# Editing a minibinder against redox-active disulfide protein 2

Our target is redox-active disulfide protein 2, from Clostridia.

Target sequence: MGLFGFGKNKKKDEIEKEVIKGENTNLSDKKVSIKVLGEGCEKCDKVNDNVKEAVEILNLDADIEKIEDLIEIVTYGVMSTPGIVINEKVVSVGKILKTDEIVELLKKNI

Starting binder sequence: NKEIIKKAEAMLKKLEKKAKKGNKKAKKLIRMIRKFIEKVKKDGKGAEEVFSKLVKMFEEVMND

Predicted complex (target, then binder):
């Protein structure tokens, strides 16, 4: 009469909570926007390279863009280049910052 | 935008006097304003915002 219901084994499907241990290095979850302002000069190129190094040191997910258009530079209110803009905030103007200085600047502005 | 261009040209004339005396900030601002005028003649979008920033820079140079 009820001959078909007795063979069903319960499968225990235990959901194991596995915490994947990843590298915990992020100062911010969001991609950081970094712009280096400067009209095609050697000093501006040096600052841009130093920014790249600082981003690597901090292991940031960052988008680094070099802004050479003079009108675009004016929109940031910057007259003295090189300039550094982090997440749309001007954080340095008219200085040739070394890599370690840019690391500190990033820590303060992320 | 013709009014903005006239105002920008007036600023250039005042800056040229300082630039002739060797003022480096005045020389930089002259280049910025000339580029601005060229852009506004071509496409005046956003001209007011950029102009207001140029006016602030101008005031700083003239009050130097």
């Amino acid at each position: 009469m009820g001959l078909f219901g007795f063979g069903k084994n319960k499968k225990k499907d235990e959901i194991e909570k596995e915490v994947i241990k990843g590298e915990n290095t992020n100062l911010s979850d969001k991609k950081v926007s970094i712009k280096v302002l400067g009209e095609g000069c050697e000093k501006c190129d040096k600052v841009n390279d130093n920014v790249k190094e600082a981003v690597e040191i901090l292991n940031l997910d960052a988008d680094i863009e070099k802004i050479e258009d003079l009108i675009e530079i004016v929109t940031y209110g910057v007259m003295s280049t090189p300039g550094i803009v982090i997440n749309e905030k001007v954080v340095s103007v008219g200085k040739i910052l070394k890599t370690d200085e840019i690391v500190e600047l990033l820590k303060k502005n992320i | 935008n013709k009014e903005i261009i006239k105002k920008a040209e007036a600023m250039l004339k005042k800056l040229e006097k300082k630039a002739k005396k060797g003022n480096k900030k005045a020389k930089k601002l002259i280049r910025m304003i000339r580029k601005f005028i060229e852009k506004v003649k071509k496409d005046g979008k956003g001209a007011e915002e950029v102009f207001s920033k140029l006016v602030k820079m101008f005031e700083e140079v003239m009050n130097d």

All the structures and binding effects we discuss are predicted by computation, and none is measured.

## Step 1: M57I

In the M57I variant, the binder's predicted hold on the target is far weaker. In the starting design, our first parent, M57 reaches from helix 3 to the target's V74, G77, V78 and M79. With isoleucine there, the binder cannot be placed with confidence. Both side chains are hydrophobic, so we suspect shape: flexible methionine can lie along a loop that the shorter, branched isoleucine may be unable to follow.

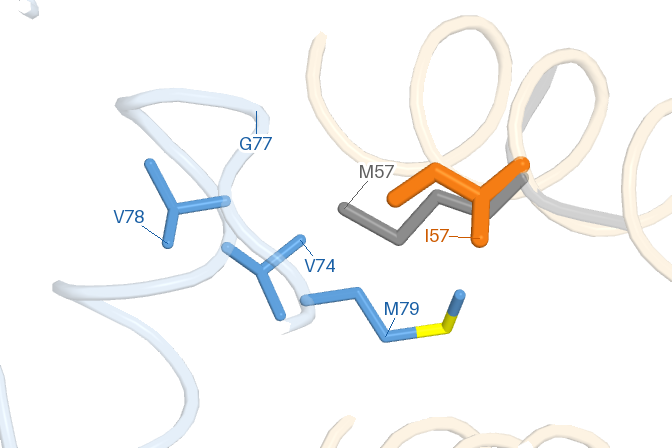
M57I is overlaid on the parent's pose, with the old side chain in gray, the new one in orange, and target residues V74, G77, V78 and M79 in blue. In every panel, a dashed line is a polar contact in that particular model; only those that persist from model to model count as bonds in the text.

## Step 2: K53E

K53E probably impairs binding severely. The parent's K53, also on helix 3, rests against the target's V74 and T75 and makes a hydrogen bond to the backbone of T75. The variant has no reliable pose. Glutamate is shorter, carries the opposite charge and cannot donate that bond, and any of these differences could matter.

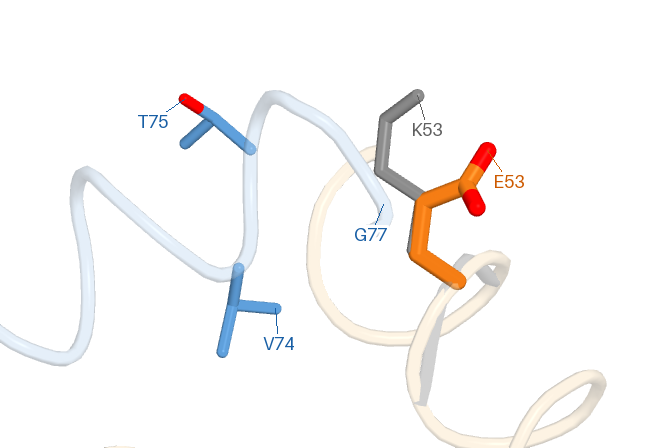
K53E is laid onto the parent's pose beside target residues V74, T75 and G77.

## Step 3: K6R/K25R

Given K6R/K25R, the variant is expected to surpass the parent in binding the target. Both edits keep a positive charge. Binder position 6, on helix 1, has no lasting target contact before or after, and position 25, on helix 2, only grazes the target's M79 either way.

What changes is nearby, where the binder's K28 gains a hydrogen bond to the target's T81. The benefit may therefore be indirect, and we cannot assign it to either edit. We carry both forward in the new parent.

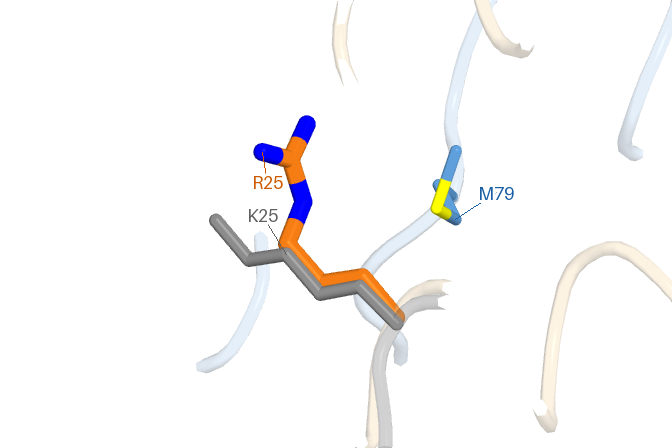
K25R appears with the target's M79.

## Step 4: K39F/K53F

Looking at K39F/K53F, the computed binding verdict is strongly unfavorable. In the parent, K39 on helix 2 leans on the target's I71, and K53 lies against the target's V74 and T75. With phenylalanine at both positions, no convincing complex emerges. You might expect rings to suit such nonpolar partners, but lysine offers a slim, bendable carbon chain whose charged tip can stay in water. Rigid rings may fit less well, though we cannot separate the two edits.

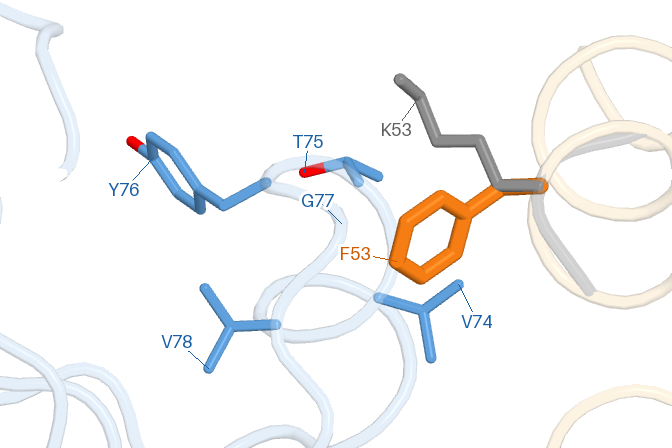
K53F is superimposed on the parent's pose near target residues V74, T75, Y76, G77 and V78.

## Step 5: R31K

As a result of R31K, predicted affinity decreases sharply. The binder's R31, on helix 2, forms a salt bridge with E39 in a target loop. Lysine preserves the charge, yet the variant has no dependable placement. Charge alone seems insufficient here. Arginine reaches farther, and its flat guanidinium group can engage both oxygens of a carboxylate.

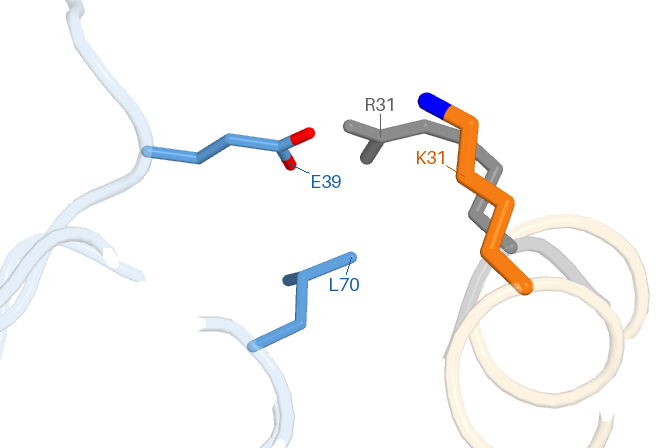
R31K is shown with target residues E39 and L70.

## Step 6: K35W

In the K35W variant, the modelled hold on the target is much weaker. The parent's K35 sits on helix 2 against the target's I71, and once it becomes tryptophan the binding arrangement is uncertain. A plausible reading is that this spot beside the target's helix accommodates a slender, charged side chain more easily than a bulky double ring.

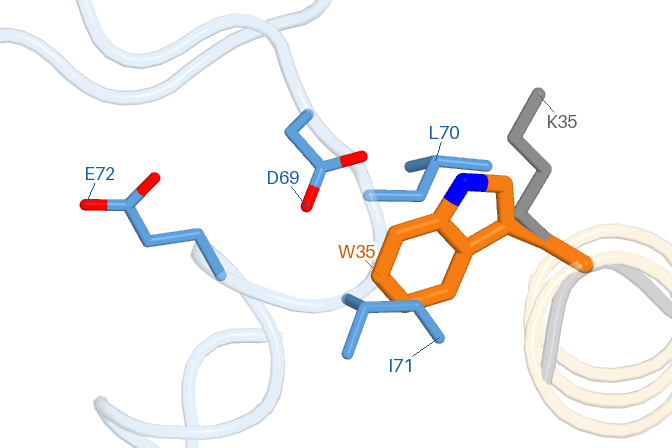
K35W is placed on the parent's pose alongside target residues D69, L70, I71 and E72.

## Step 7: F36V

F36V is predicted to impair binding. The binder's F36, on helix 2, only brushes the target's I71, but the valine variant has no trustworthy pose. So faint a contact hardly explains the loss. Perhaps the phenyl ring supports the binder's own helices in a way that valine, smaller and less comfortable in a helix, cannot.

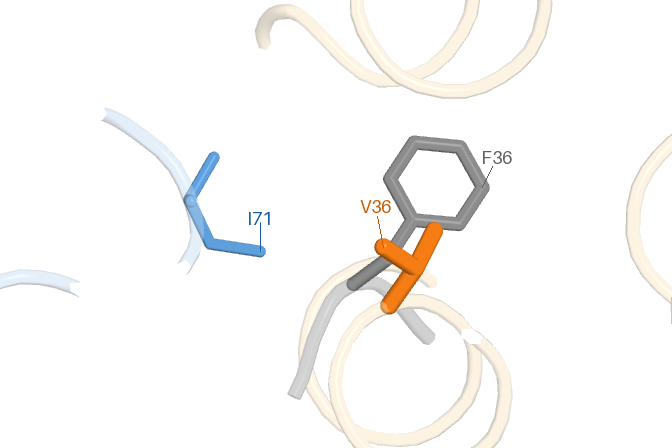
F36V is drawn next to the target's I71.

## Step 8: K35M/F36W

Given K35M/F36W, we expect the variant to fall far short of the parent in binding the target. These helix 2 neighbors both meet the target's I71 in the parent, K35 directly and F36 only marginally. After the edits, we cannot say where the binder sits. Removing a charge or enlarging the ring could be responsible, and this pair does not tell us which.

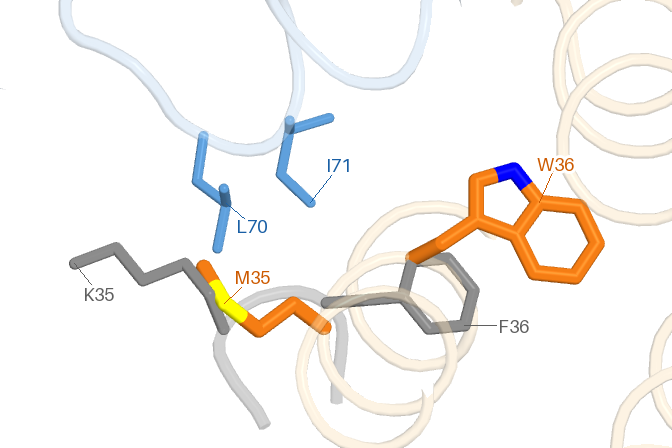
K35M/F36W appears with target residues L70 and I71.

## Step 9: R25I

For R25I, the predicted binding verdict is heavily unfavorable. The parent's R25 makes only glancing contact with the target's M79. Isoleucine might seem a natural partner for methionine, but the variant finds no well-defined pose. The contacts leave this unexplained, although arginine's length or charge may matter at the edge of the interface.

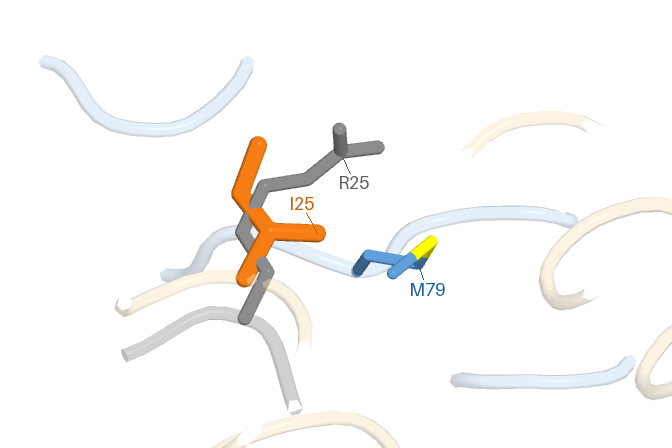
R25I is seen beside the target's M79.

## Step 10: R31N

As a result of R31N, computed affinity drops steeply. Again we replace the binder arginine that pairs with the target's E39, and again the complex becomes uncertain. Asparagine is short and neutral, so it cannot form a salt bridge. Taken with R31K, this suggests that the position needs both the charge and the geometry of arginine.

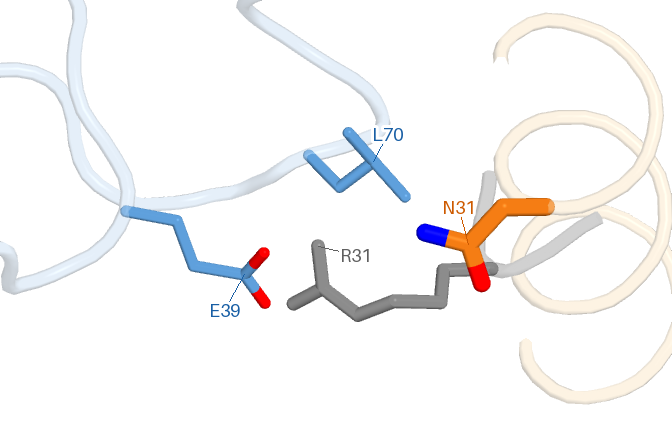
R31N is drawn with target residues E39 and L70.

## Step 11: R25Y/F36L

In the R25Y/F36L variant, the binder's grip is predicted to be far weaker. The parent's R25 and F36 just skim the target's M79 and I71, respectively, and the variant cannot be positioned reliably. Each position has already fared poorly with a different single edit, so either could contribute here. Notice that a light contact does not mean a residue is free to change.

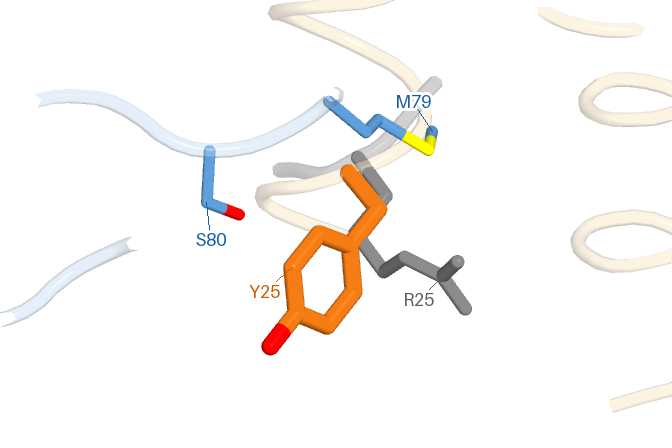
R25Y is shown near target residues M79 and S80.

## Step 12: K28D

K28D probably does serious harm to binding. On helix 2, the parent's K28 lies against the target's M79 and hydrogen-bonds to its T81. With aspartate, no credible pose remains. This short side chain likely lacks the reach for those contacts, and it would put a negative charge near both nonpolar surface and the target's acidic E39.

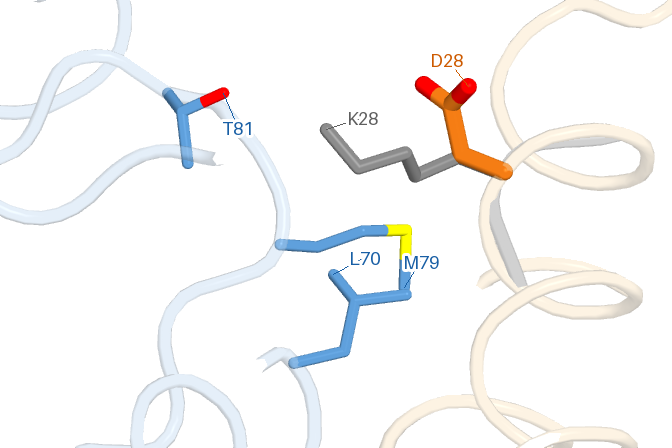
K28D is overlaid on the parent's pose with target residues L70, M79 and T81.

## Step 13: K28Y

Given K28Y, the variant is expected to fall short of the parent in binding. This time we have a pose to inspect. Tyrosine keeps the contact with the target's M79 but gives up the hydrogen bond to T81. Elsewhere, the binder's M32, K35 and M57 lose their respective contacts with the target's M79, I71 and G77. Making room for the ring apparently disturbs the wider interface.

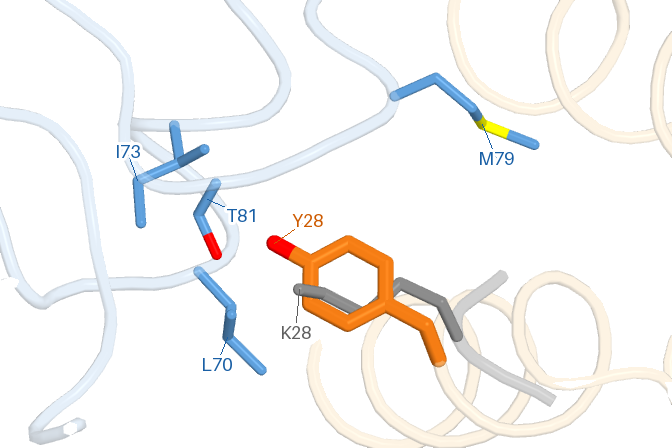
K28Y appears among target residues L70, I73, M79 and T81.

## Step 14: V50I

Looking at V50I, the computed binding verdict is favorable. In the parent, V50 on helix 3 touches the target's I71, whereas isoleucine, one carbon larger, meets the target's T75. The binder's K28 also stops packing against the target's M79. We can infer that a little more nonpolar bulk seats the binder better along the target's helix. V50I joins K6R/K25R in the parent.

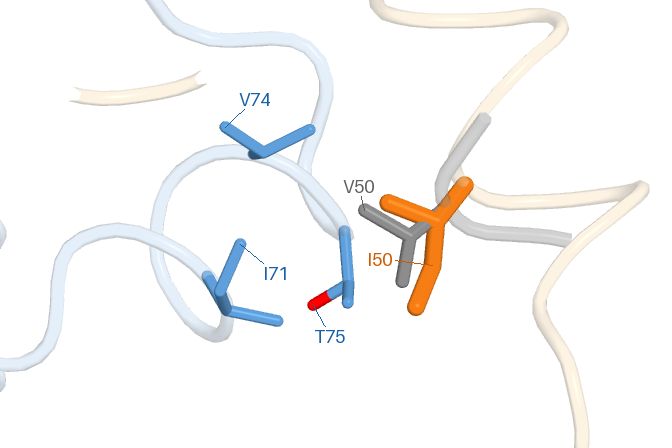
V50I is shown with target residues I71, V74 and T75.

## Step 15: K28Y

As a result of K28Y, now on the parent carrying I50, predicted affinity decreases greatly. Here the binder's K28 hydrogen-bonds to the target's T81 and to the backbone of its M79. Tyrosine trades those bonds for packing against target residues L70, M79 and T81, while the binder's M57 loses touch with the target's V78. In both parents, then, the ring costs contacts elsewhere, which suggests an awkward fit.

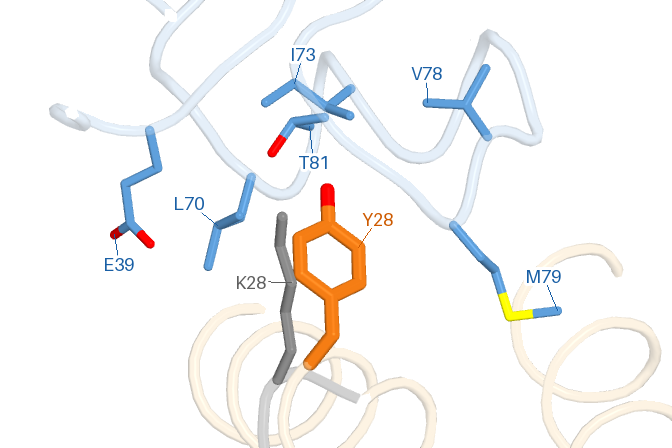
K28Y is drawn with target residues E39, L70, I73, V78, M79 and T81.

## Step 16: K28M

In the K28M variant, the binder's predicted hold on the target is far stronger. Methionine also gives up lysine's hydrogen bonds, and it settles against the target's L70 and M79. The binder's M32 gains contact with the target's I73, although its M57 lets go of target residues V74 and V78.

So those hydrogen bonds appear dispensable, and losing them is unlikely to be the whole explanation for tyrosine. A flexible, uncharged chain seems to fit between these hydrophobic residues without the bulk of a ring or the cost of burying a charge. We carry K28M forward.

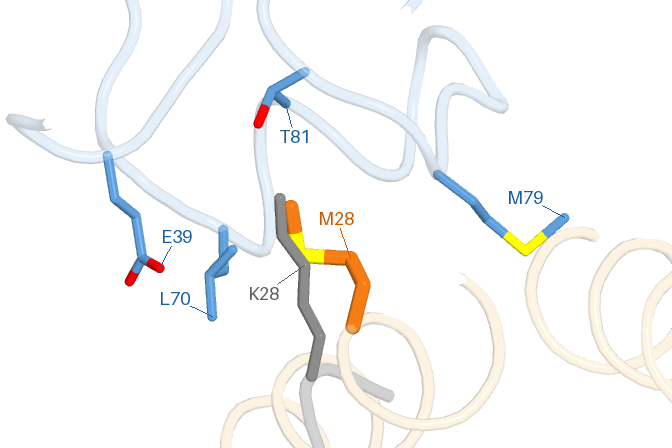
K28M is seen with target residues E39, L70, M79 and T81.

## Step 17: R25K/M28R

R25K/M28R probably impairs binding by a wide margin. Binder position 25 now rests on the target's M79, whether as arginine or lysine. The new R28 keeps contact with M79, hydrogen-bonds to its backbone and to the target's T81, and forms a salt bridge with the target's E39, but it leaves the target's L70. Meanwhile, the binder's M32 shifts from target I73 to M79, and its M57 regains target V74.

Those polar bonds look attractive, yet they may not repay the cost of stripping water from charged groups and losing hydrophobic packing. With two edits, we cannot blame M28R alone.

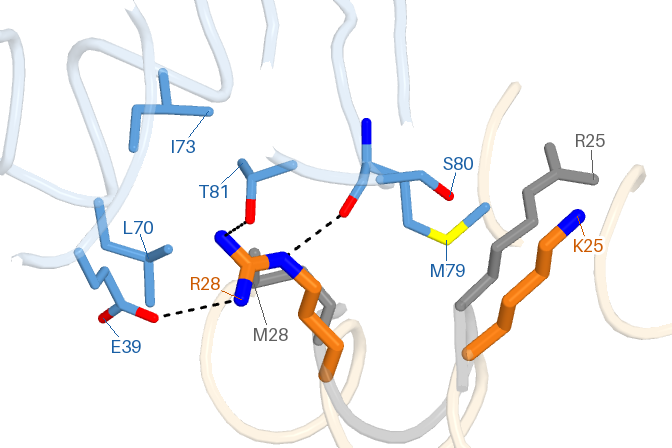
R25K/M28R appears with target residues E39, L70, I73, M79, S80 and T81.

## Step 18: L29A

Given L29A, the variant is expected to bind far less well than the parent. The binder's L29, on helix 2, presses against the target's M79, which alanine scarcely reaches. The binder's R25 loses its contact with M79 as well. Alanine is comfortable in a helix, so the likelier problem is the gap it leaves beside the target's methionine.

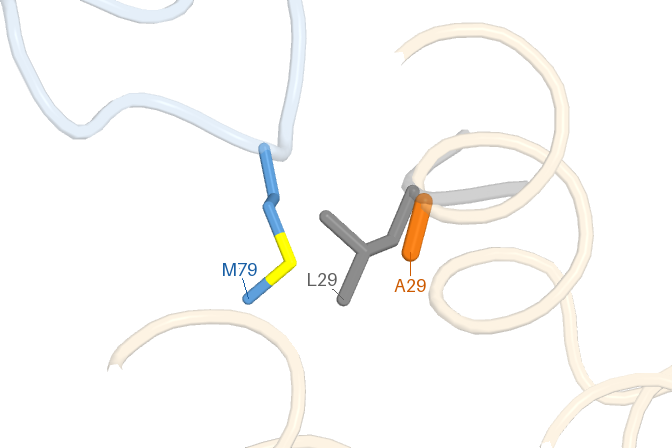
L29A is shown beside the target's M79.

## What this target wants from a binder

The best design in our series comes from step 16. It carries K6R/K25R/K28M/V50I, has a confidently modelled interface, and is predicted to bind far better than the start.

Final binder sequence: NKEIIRKAEAMLKKLEKKAKKGNKRAKMLIRMIRKFIEKVKKDGKGAEEIFSKLVKMFEEVMND

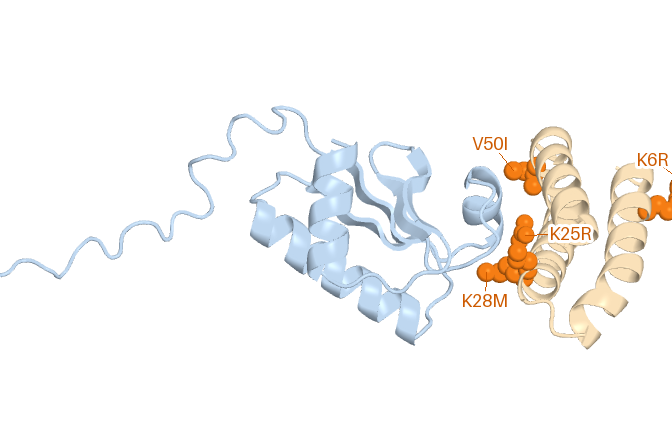
The whole final complex shows the target in pale blue and the binder in pale orange, with side chains that differ from the start as orange spheres.

The predictions favor, first, nonpolar packing around the target's loop residue M79. The binder supplies it through M28, L29, M57 and V61, with R25 and E60 also making contact. Flexible methionine is the preferred residue among those tried at 28 and 57, and position 29 seems to need leucine's reach.

Second, they favor a close fit along the target's helix. The binder's M32 covers target residues L70, I73 and V74, helped by binder M28 at L70 and binder L54 at V74. Isoleucine does better than valine at binder position 50, although it has no steady contact in the final model. Long, slender lysines suit the flanks, with binder K35 and K39 on the target's I71, and binder K53 on the target's V74 and T75, where it also bonds to the backbone.

Third, they favor arginine at binder position 31 for the salt bridge to the target's E39. Even lysine is a poor substitute.

Finally, the predictions argue against aromatic rings at binder positions 28 and 35, and against the phenylalanine pair at 39 and 53. They also disfavor acidic residues at 28 or 53, isoleucine at 25 or 57, and alanine at 29. The binder's F36 is best kept, however little of the target it touches.